# Tuning a nanobody against a GRAM domain-containing protein

The target is a GRAM domain-containing protein from Gammaproteobacteria: MESQTIKSTVAAVQNGVARADGKLSLTVSDLSFVPYNTQLGLGPYSIPRGEITKVEKCLGKGGGIMPVTRDALRITLDGGKQFEFILANPEDWLALLTA

The starting nanobody, numbered sequentially along its chain: QVQLVESGGGLVQAGDSLRLSCAASGRTSRLKAVGWFRQALGKEREFVAVIHLSDGDTYYTDSVKGRFTISRDNAKNTVYLQMNSLKPEDTAVYYCARGRVYSEDYGKDESYYPYWGQGTQVTVSS

The predicted pose of the binder on its target:
Amino acid sequence: MESQTIKSTVAAVQNGVARADGKLSLTVSDLSFVPYNTQLGLGPYSIPRGEITKVEKCLGKGGGIMPVTRDALRITLDGGKQFEFILANPEDWLALLTA
Amino acid sequence: QVQLVESGGGLVQAGDSLRLSCAASGRTSRLKAVGWFRQALGKEREFVAVIHLSDGDTYYTDSVKGRFTISRDNAKNTVYLQMNSLKPEDTAVYYCARGRVYSEDYGKDESYYPYWGQGTQVTVSS
């Protein structure tokens, strides 16, 4: 059985000034991001939940001309690799990923 | 299995310092969040400090900032709480707790820590 989706949302992954819109999904075992546009070079990502060691709120970037917001999460993996996702209701996601 | 053992508690006078230790054993390589909590007689257990073992990030409750320092020795699999300028209100049983995910937003909530030590008593007389 592939794990059922616990939560999903439209999100954007950001890396410096680069960003890609896509779908962020959570199962019991994985946090997955699938970009809508595969030519942007950001994703897809499949993140084992067991590798996540830190989750924090961070600033969402609006393409360099948009206001900076706090509607993003930074996910840190064992070994230090990080992902940042802009999404609605980051507190809900932070609670799920920390549990 | 994971075991956490606190040590270093005792009876001291206001203004004194103490260093608590939390030694961990067992399968801890994926348990990167270590917190200290304390419980005074007749009160609920409360958050004191948390450290992310991988990068050393720390977060403290307001009442201990500037007086307490959480630190780590990864070679000994041990976390410390240096407590300076102790006050009578710091009197409590101090517990270390260990979990997988560091978060200053949620690391204050004891329910996010599956592993706990048995505690060490700190008593600060006036």
């Amino acid at each position: 059985m592939e794990s059922q989706t616990i939560k999903s949302t439209v999100a954007a992954v950001q890396n410096g000034v680069a960003r890609a819109d896509g779908k962020l999904s959570l199962t019991v075992s994985d946090l997955s991001f699938v970009p809508y546009n595969t030519q942007l070079g950001l994703g897809p990502y499949s993140i084992p939940r067991g590798e996540i060691t830190k989750v924090e709120k961070c600033l969402g970037k609006g393409g360099g001309i948009m206001p900076v917001t706090r509607d993003a999460l930074r996910i840190t993996l064992d070994g230090g690799k990080q992902f940042e996702f802009i999404l609605a209701n980051p507190e809900d996601w932070l609670a799920l990923l920390t549990a | 299995q994971v075991q956490l053992v606190e040590s270093g508690g005792g009876l001291v006078q206001a203004g004194d310092s103490l260093r608590l230790s939390c030694a961990a054993s067992g399968r801890t390589s994926r348990l990167k969040a270590v917190g200290w909590f304390r419980q005074a007689l007749g009160k609920e257990r409360e958050f004191v400090a948390v450290i992310h073992l991988s990068d050393g990030d720390t977060y403290y409750t307001d009442s201990v900032k500037g007086r307490f320092t959480i630190s780590r020795d990864n070679a000994k699999n041990t976390v410390y709480l240096q407590m300076n300028s102790l006050k009578p209100e710091d009197t409590a049983v101090y517990y270390c707790a260990r979990g997988r995910v560091y978060s200053e937003d949620y690391g204050k909530d004891e329910s996010y820590y599956p592993y706990w030590g048995q505690g060490t008593q700190v008593t600060v007389s006036s």

Every structure here, and every gain, loss or tie, is computed rather than measured.

## 1. Tyr102 and Tyr106

In the binder's CDR3 loop, Tyr102 makes backbone hydrogen bonds with the target's Thr53 and Val55 and rests against Lys54. Binder Tyr106 lies on the target's helical Leu94, Ala95 and Thr98 and hydrogen-bonds to the Glu91 backbone. Should you worry about swapping Tyr102 to Leu and Tyr106 to Arg?

Yes, binding is predicted to worsen. The mutant has no reliable placement on the target, and with two aromatic rings gone at once, neither swap can be singled out. The starting sequence remains the working design.

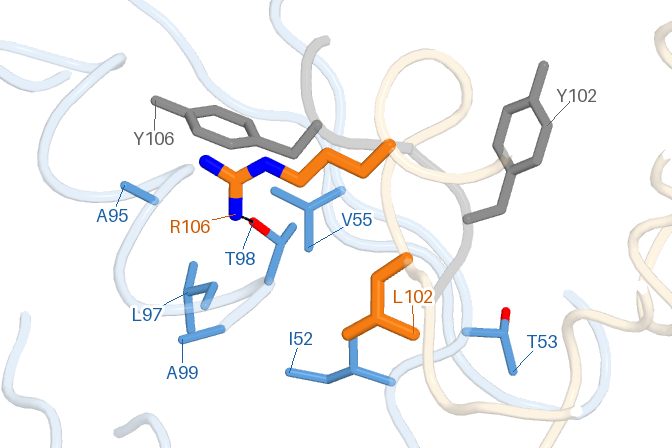
Tyr102 to Leu and Tyr106 to Arg near target Thr53, Val55 and Thr98, with old side chains gray, new ones orange and target residues blue. In every panel, a dashed line is a polar contact in that particular model; the text goes by what most predictions agree on, which may be fewer bonds.

## 2. Tyr102 and Tyr112

Binder Tyr112, also in CDR3, touches the target's Thr98 and Ala99. Will Tyr112 to Trp, together with Tyr102 to Leu at the target's strand, strengthen the modelled binding?

No, it is predicted to be far weaker, and the pose is uncertain. Both mutants so far share Leu102, which makes it a suspect, though the bulkier Trp could also contribute.

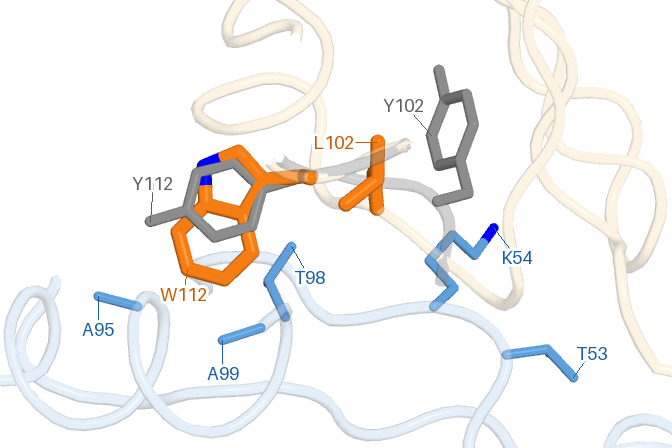
Tyr102 to Leu and Tyr112 to Trp, laid onto the earlier pose, near target Lys54, Thr98 and Ala99.

## 3. Tyr102

Would Tyr102 to Ser alone, removing the ring beside the target's Lys54, make the binder better?

Probably not; it looks far worse, with no dependable pose. Ser has the same backbone hydrogen-bonding groups, so the side chain seems to matter, perhaps by covering Lys54 or steadying the loop against the strand.

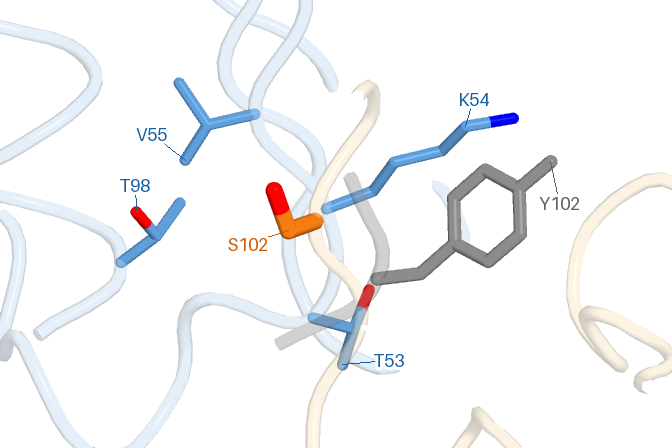
Tyr102 to Ser beside target Thr53, Lys54 and Val55.

## 4. Lys32 and Asp55

Lys32 in the binder's CDR1 leans on the target's Thr53, and Asp55 in CDR2 forms a salt bridge with the target's Lys54. Should you expect Lys32 to Arg and Asp55 to Ser to boost predicted binding?

No, expect a steep decline. No convincing complex emerges. Ser cannot supply the charge that pairs with Lys54, and Arg may fit differently, but their effects are not separated.

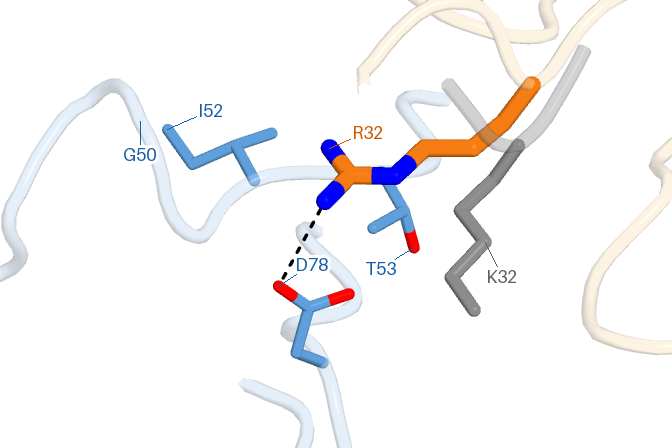
Lys32 to Arg near target Thr53 and Asp78.

## 5. Arg30 and Tyr106

Binder Arg30, in CDR1, hydrogen-bonds to the backbone of the target's Gly50, while Tyr106 covers the target's helix. Could Arg30 to His and Tyr106 to His wreck binding?

No, they are predicted to enhance it, and this mutant becomes the working design. His30 makes no lasting contact. His106 stays on the target's Leu94 and Ala95 and trades the Glu91 hydrogen bond for one to Thr98. That polar pairing may help, although either swap could be responsible.

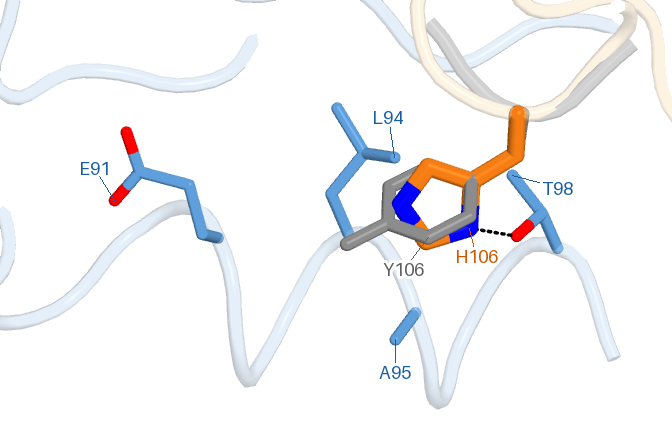
Tyr106 to His beside target Glu91, Leu94, Ala95 and Thr98.

## 6. Val101

Binder Val101, in CDR3, sits between the target's strand and helix, touching Thr53, Lys54 and Thr98. Will Val101 to Ile let the binder engage more strongly?

No, it is predicted to engage far less strongly. The pose is too uncertain to show why one extra carbon costs so much in this sequence. Val stays.

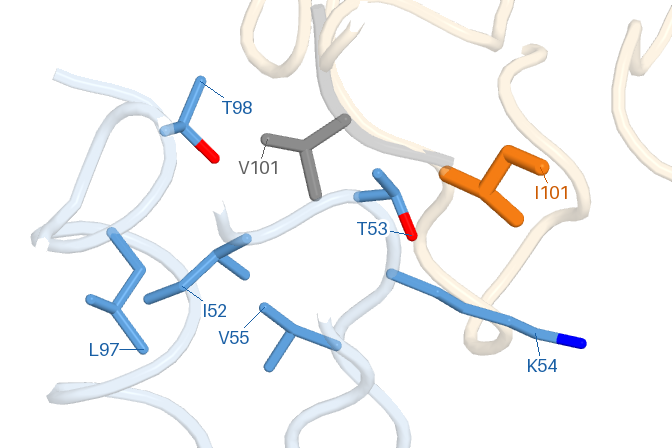
Val101 to Ile among target Ile52, Thr53, Lys54 and Thr98.

## 7. Val101 and Tyr102

These binder neighbors both meet the target's Thr53 and Lys54. Would Val101 to Gly and Tyr102 to Arg improve the design?

Probably not; it looks far worse and has no trustworthy pose. Gly removes a hydrophobic side chain and may loosen the loop, while Arg brings positive charge near Lys54. Either could hurt.

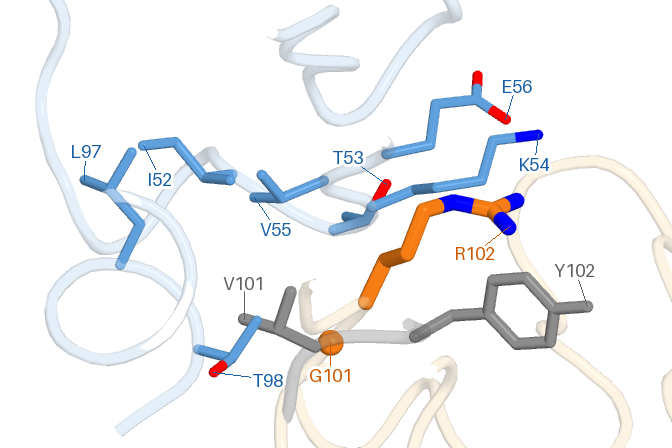
Val101 to Gly and Tyr102 to Arg, laid onto the earlier pose, near target Thr53, Lys54, Val55 and Thr98.

## 8. Val101

Should you expect a boost from Val101 to Thr, which keeps roughly the same shape against the target's Thr53, Lys54 and Thr98?

No, a large decline is predicted, with no clear placement. Thr replaces a methyl with a hydroxyl, so this spot may favor a nonpolar side chain, although the Ile mutant shows that this is not sufficient.

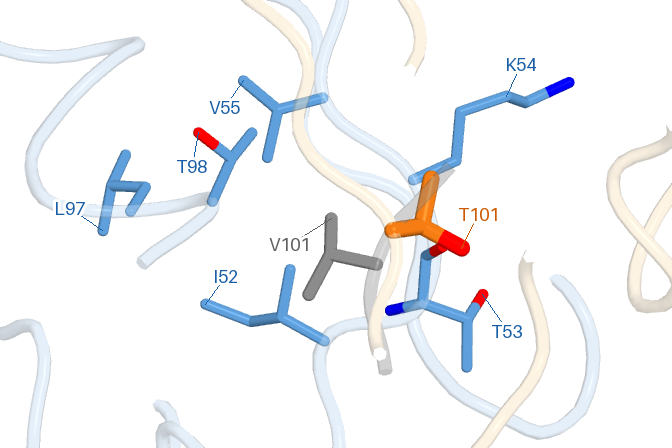
Val101 to Thr, laid onto the earlier pose, among target Thr53, Lys54 and Thr98.

## 9. His106

Binder His106 touches the target's Leu94 and Ala95 and hydrogen-bonds to Thr98. Is His106 to Arg cause for worry?

No, it should enhance predicted binding, and it joins the working design. Arg106 keeps those contacts, lies along Thr98 and adds a hydrogen bond to the Ala95 backbone. Elsewhere, binder His52 settles against target Thr53, and binder Tyr112 leaves target Ala99.

Arg probably suits this helix because its long stem covers nonpolar surface while its tip donates hydrogen bonds. This also points to Leu102 as the first mutant's likelier problem.

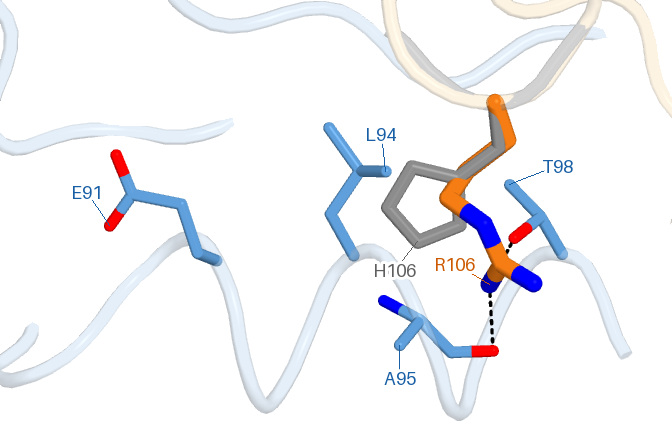
His106 to Arg beside target Leu94, Ala95 and Thr98.

## 10. Ser103

Binder Ser103, in CDR3, only grazes the target's Val55, Leu94 and Thr98. Will Ser103 to Arg tighten the modelled binding?

No, it is predicted to be far weaker. Arg103 gains a salt bridge with the target's Glu91 and contacts Leu94 and Thr98. However, binder Asp105 loses Leu94, and Arg106 loses both Leu94 and Ala95. The large newcomer seems to displace its neighbors, so Ser stays.

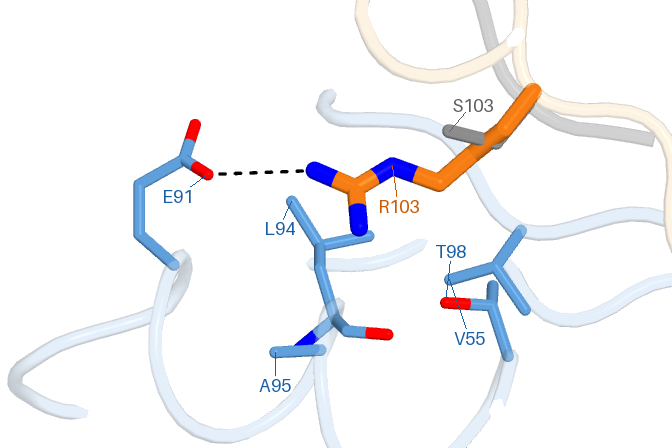
Ser103 to Arg near target Glu91, Leu94 and Thr98.

## 11. Ser54 and Arg100

Ser54 in the binder's CDR2 brushes the target's Thr53 and Asp78. Arg100 in CDR3 hydrogen-bonds to the target backbone at Arg49, Leu97 and Ala99. Would Ser54 to Gly and Arg100 to Gly make a better binder?

Probably not; it looks worse. Gly54 has no persistent contact, and Gly100 only skims the target's Thr53. Losing Arg's hydrogen bonds is the likelier cause, though the swaps come together.

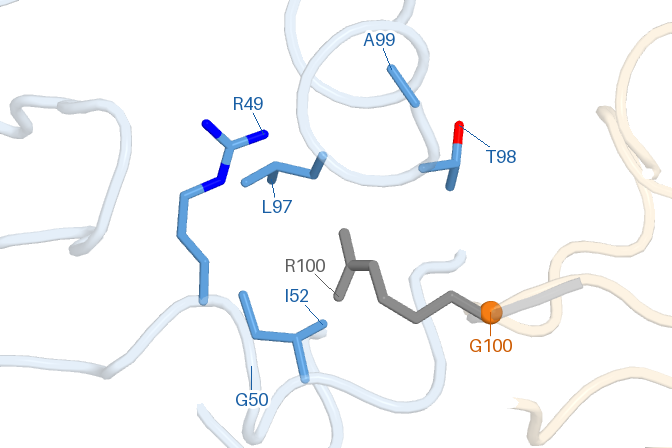
Arg100 to Gly near target Arg49, Leu97 and Ala99.

## 12. Lys32 and His52

Binder Lys32 now touches the target's Thr53 and forms a salt bridge with Asp78. His52, in CDR2, hydrogen-bonds to Thr53 and rests against it and Lys54. Should you expect a gain from Lys32 to His and His52 to Trp?

No, a sharp drop is predicted, and the pose is unresolved. His is shorter than Lys and mostly neutral, making it a poorer partner for Asp78, while Trp may crowd the strand. Neither is tested alone.

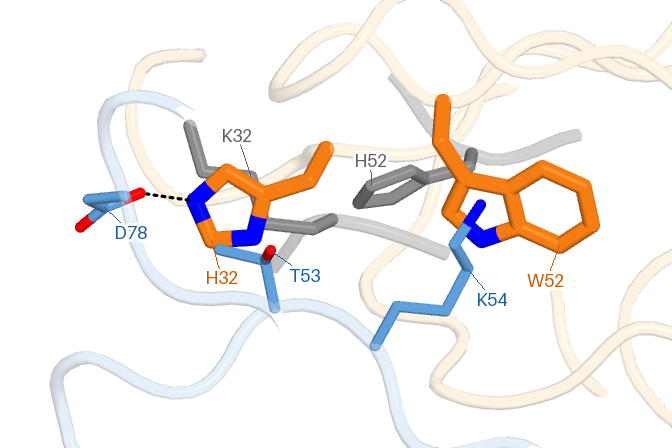
Lys32 to His and His52 to Trp near target Thr53, Lys54 and Asp78.

## 13. Arg100

Binder Arg100 reaches the target backbone at Arg49, Leu97 and Ala99. Should you worry about Arg100 to Ser on its own?

Yes, binding is predicted to worsen greatly, with no reliable pose. Ser is probably too short to bridge those sites. The contacts do not explain why the Gly-containing mutant suffers less.

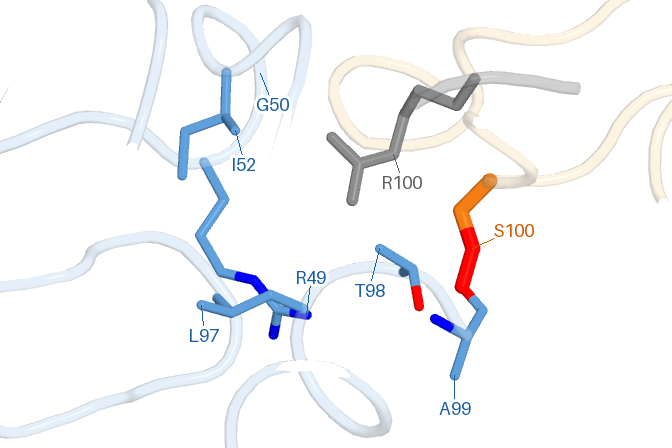
Arg100 to Ser near target Arg49, Leu97 and Ala99.

## 14. Arg106 and Tyr112

Binder Arg106 lies along the target's helix, hydrogen-bonding to Ala95 and Thr98, and Tyr112 touches Thr98. Will Arg106 to Tyr and Tyr112 to Leu give a stronger predicted grip?

No, a weaker one. Leu112 still meets the target's Thr98, and binder Arg100 gains a hydrogen bond to the target's Ile52 backbone. Tyr106 covers Leu94 and Ala95 but lacks Arg's hydrogen bonds, a plausible cause, though Leu112 may share the blame.

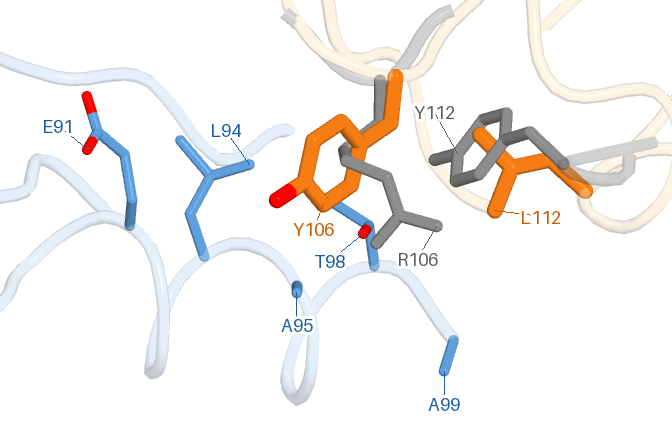
Arg106 to Tyr and Tyr112 to Leu near target Leu94, Ala95 and Thr98.

## 15. Tyr102 and Tyr112

Binder Tyr102 still pairs with the target's strand, and Tyr112 rests on Thr98. Would Tyr102 to Asn and Tyr112 to Leu be an improvement?

Probably not; the mutant looks far worse and cannot be placed with confidence. Leu112 allowed a defined pose in the previous mutant, so suspicion falls on losing the Tyr102 ring.

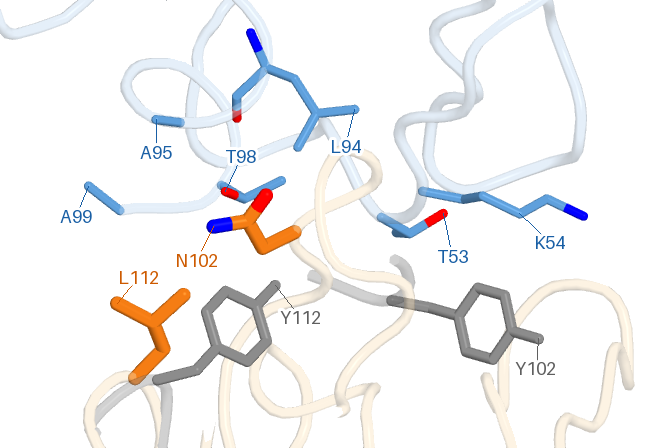
Tyr102 to Asn and Tyr112 to Leu, laid onto the earlier pose, near target Thr53, Lys54 and Thr98.

## 16. Val101 and Asp105

Binder Val101 touches the target's Thr53, Lys54 and Thr98. Asp105, in CDR3, contacts the target's Leu94 and Lys57, forming a salt bridge with the latter. Should you expect Val101 to Ile and Asp105 to Glu to boost binding?

Yes, a boost is predicted, and both swaps are kept. Ile101 retains Val's contacts and also reaches the target's Ile52. Glu105 stays against Lys57 and Leu94 but loses the salt bridge, and binder Arg106 no longer rests on Ala95, though it still hydrogen-bonds to its backbone.

Ile101 fared badly when position 105 was Asp and 106 was His, so its extra reach may pay off only with suitable neighbors. Neither swap can take the credit alone.

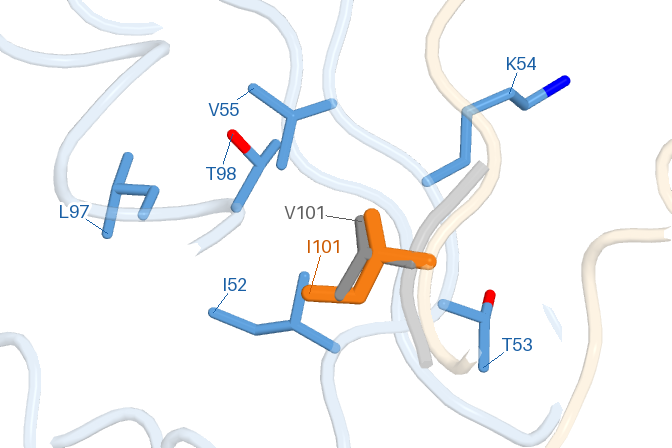
Val101 to Ile among target Ile52, Thr53, Lys54 and Thr98.

## What this target wants

The best design carries Arg30 to His, Val101 to Ile, Asp105 to Glu and Tyr106 to Arg, and it is predicted to be far better than the start, with a confidently modelled interface: QVQLVESGGGLVQAGDSLRLSCAASGRTSHLKAVGWFRQALGKEREFVAVIHLSDGDTYYTDSVKGRFTISRDNAKNTVYLQMNSLKPEDTAVYYCARGRIYSEERGKDESYYPYWGQGTQVTVSS

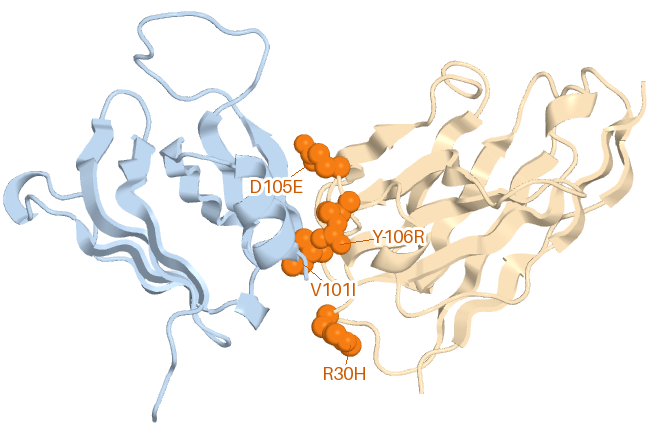
The final complex, with the target pale blue, the binder pale orange and side chains that differ from the start as orange spheres.

The predictions favor a binder whose CDR3 spans the target's strand at Thr53 to Val55 and its helix at Leu94 to Thr98. They favor Tyr at binder position 102 against the strand, Arg at 100 to reach the target backbone, and Arg at 106 to cover and hydrogen-bond to the helix. Position 101 suits a branched nonpolar side chain: Val, or Ile alongside Glu105 and Arg106.

Around this core, the best model keeps binder Lys32 paired with target Asp78, His52 on target Thr53, Asp55 and Asp57 paired with target Lys54, and Tyr112 on target Thr98, though none is tested alone.

The predictions discourage removing the ring at 102, shortening Arg100, making 101 polar, or putting a bulky Arg at 103, where a new salt bridge comes at the expense of neighboring contacts.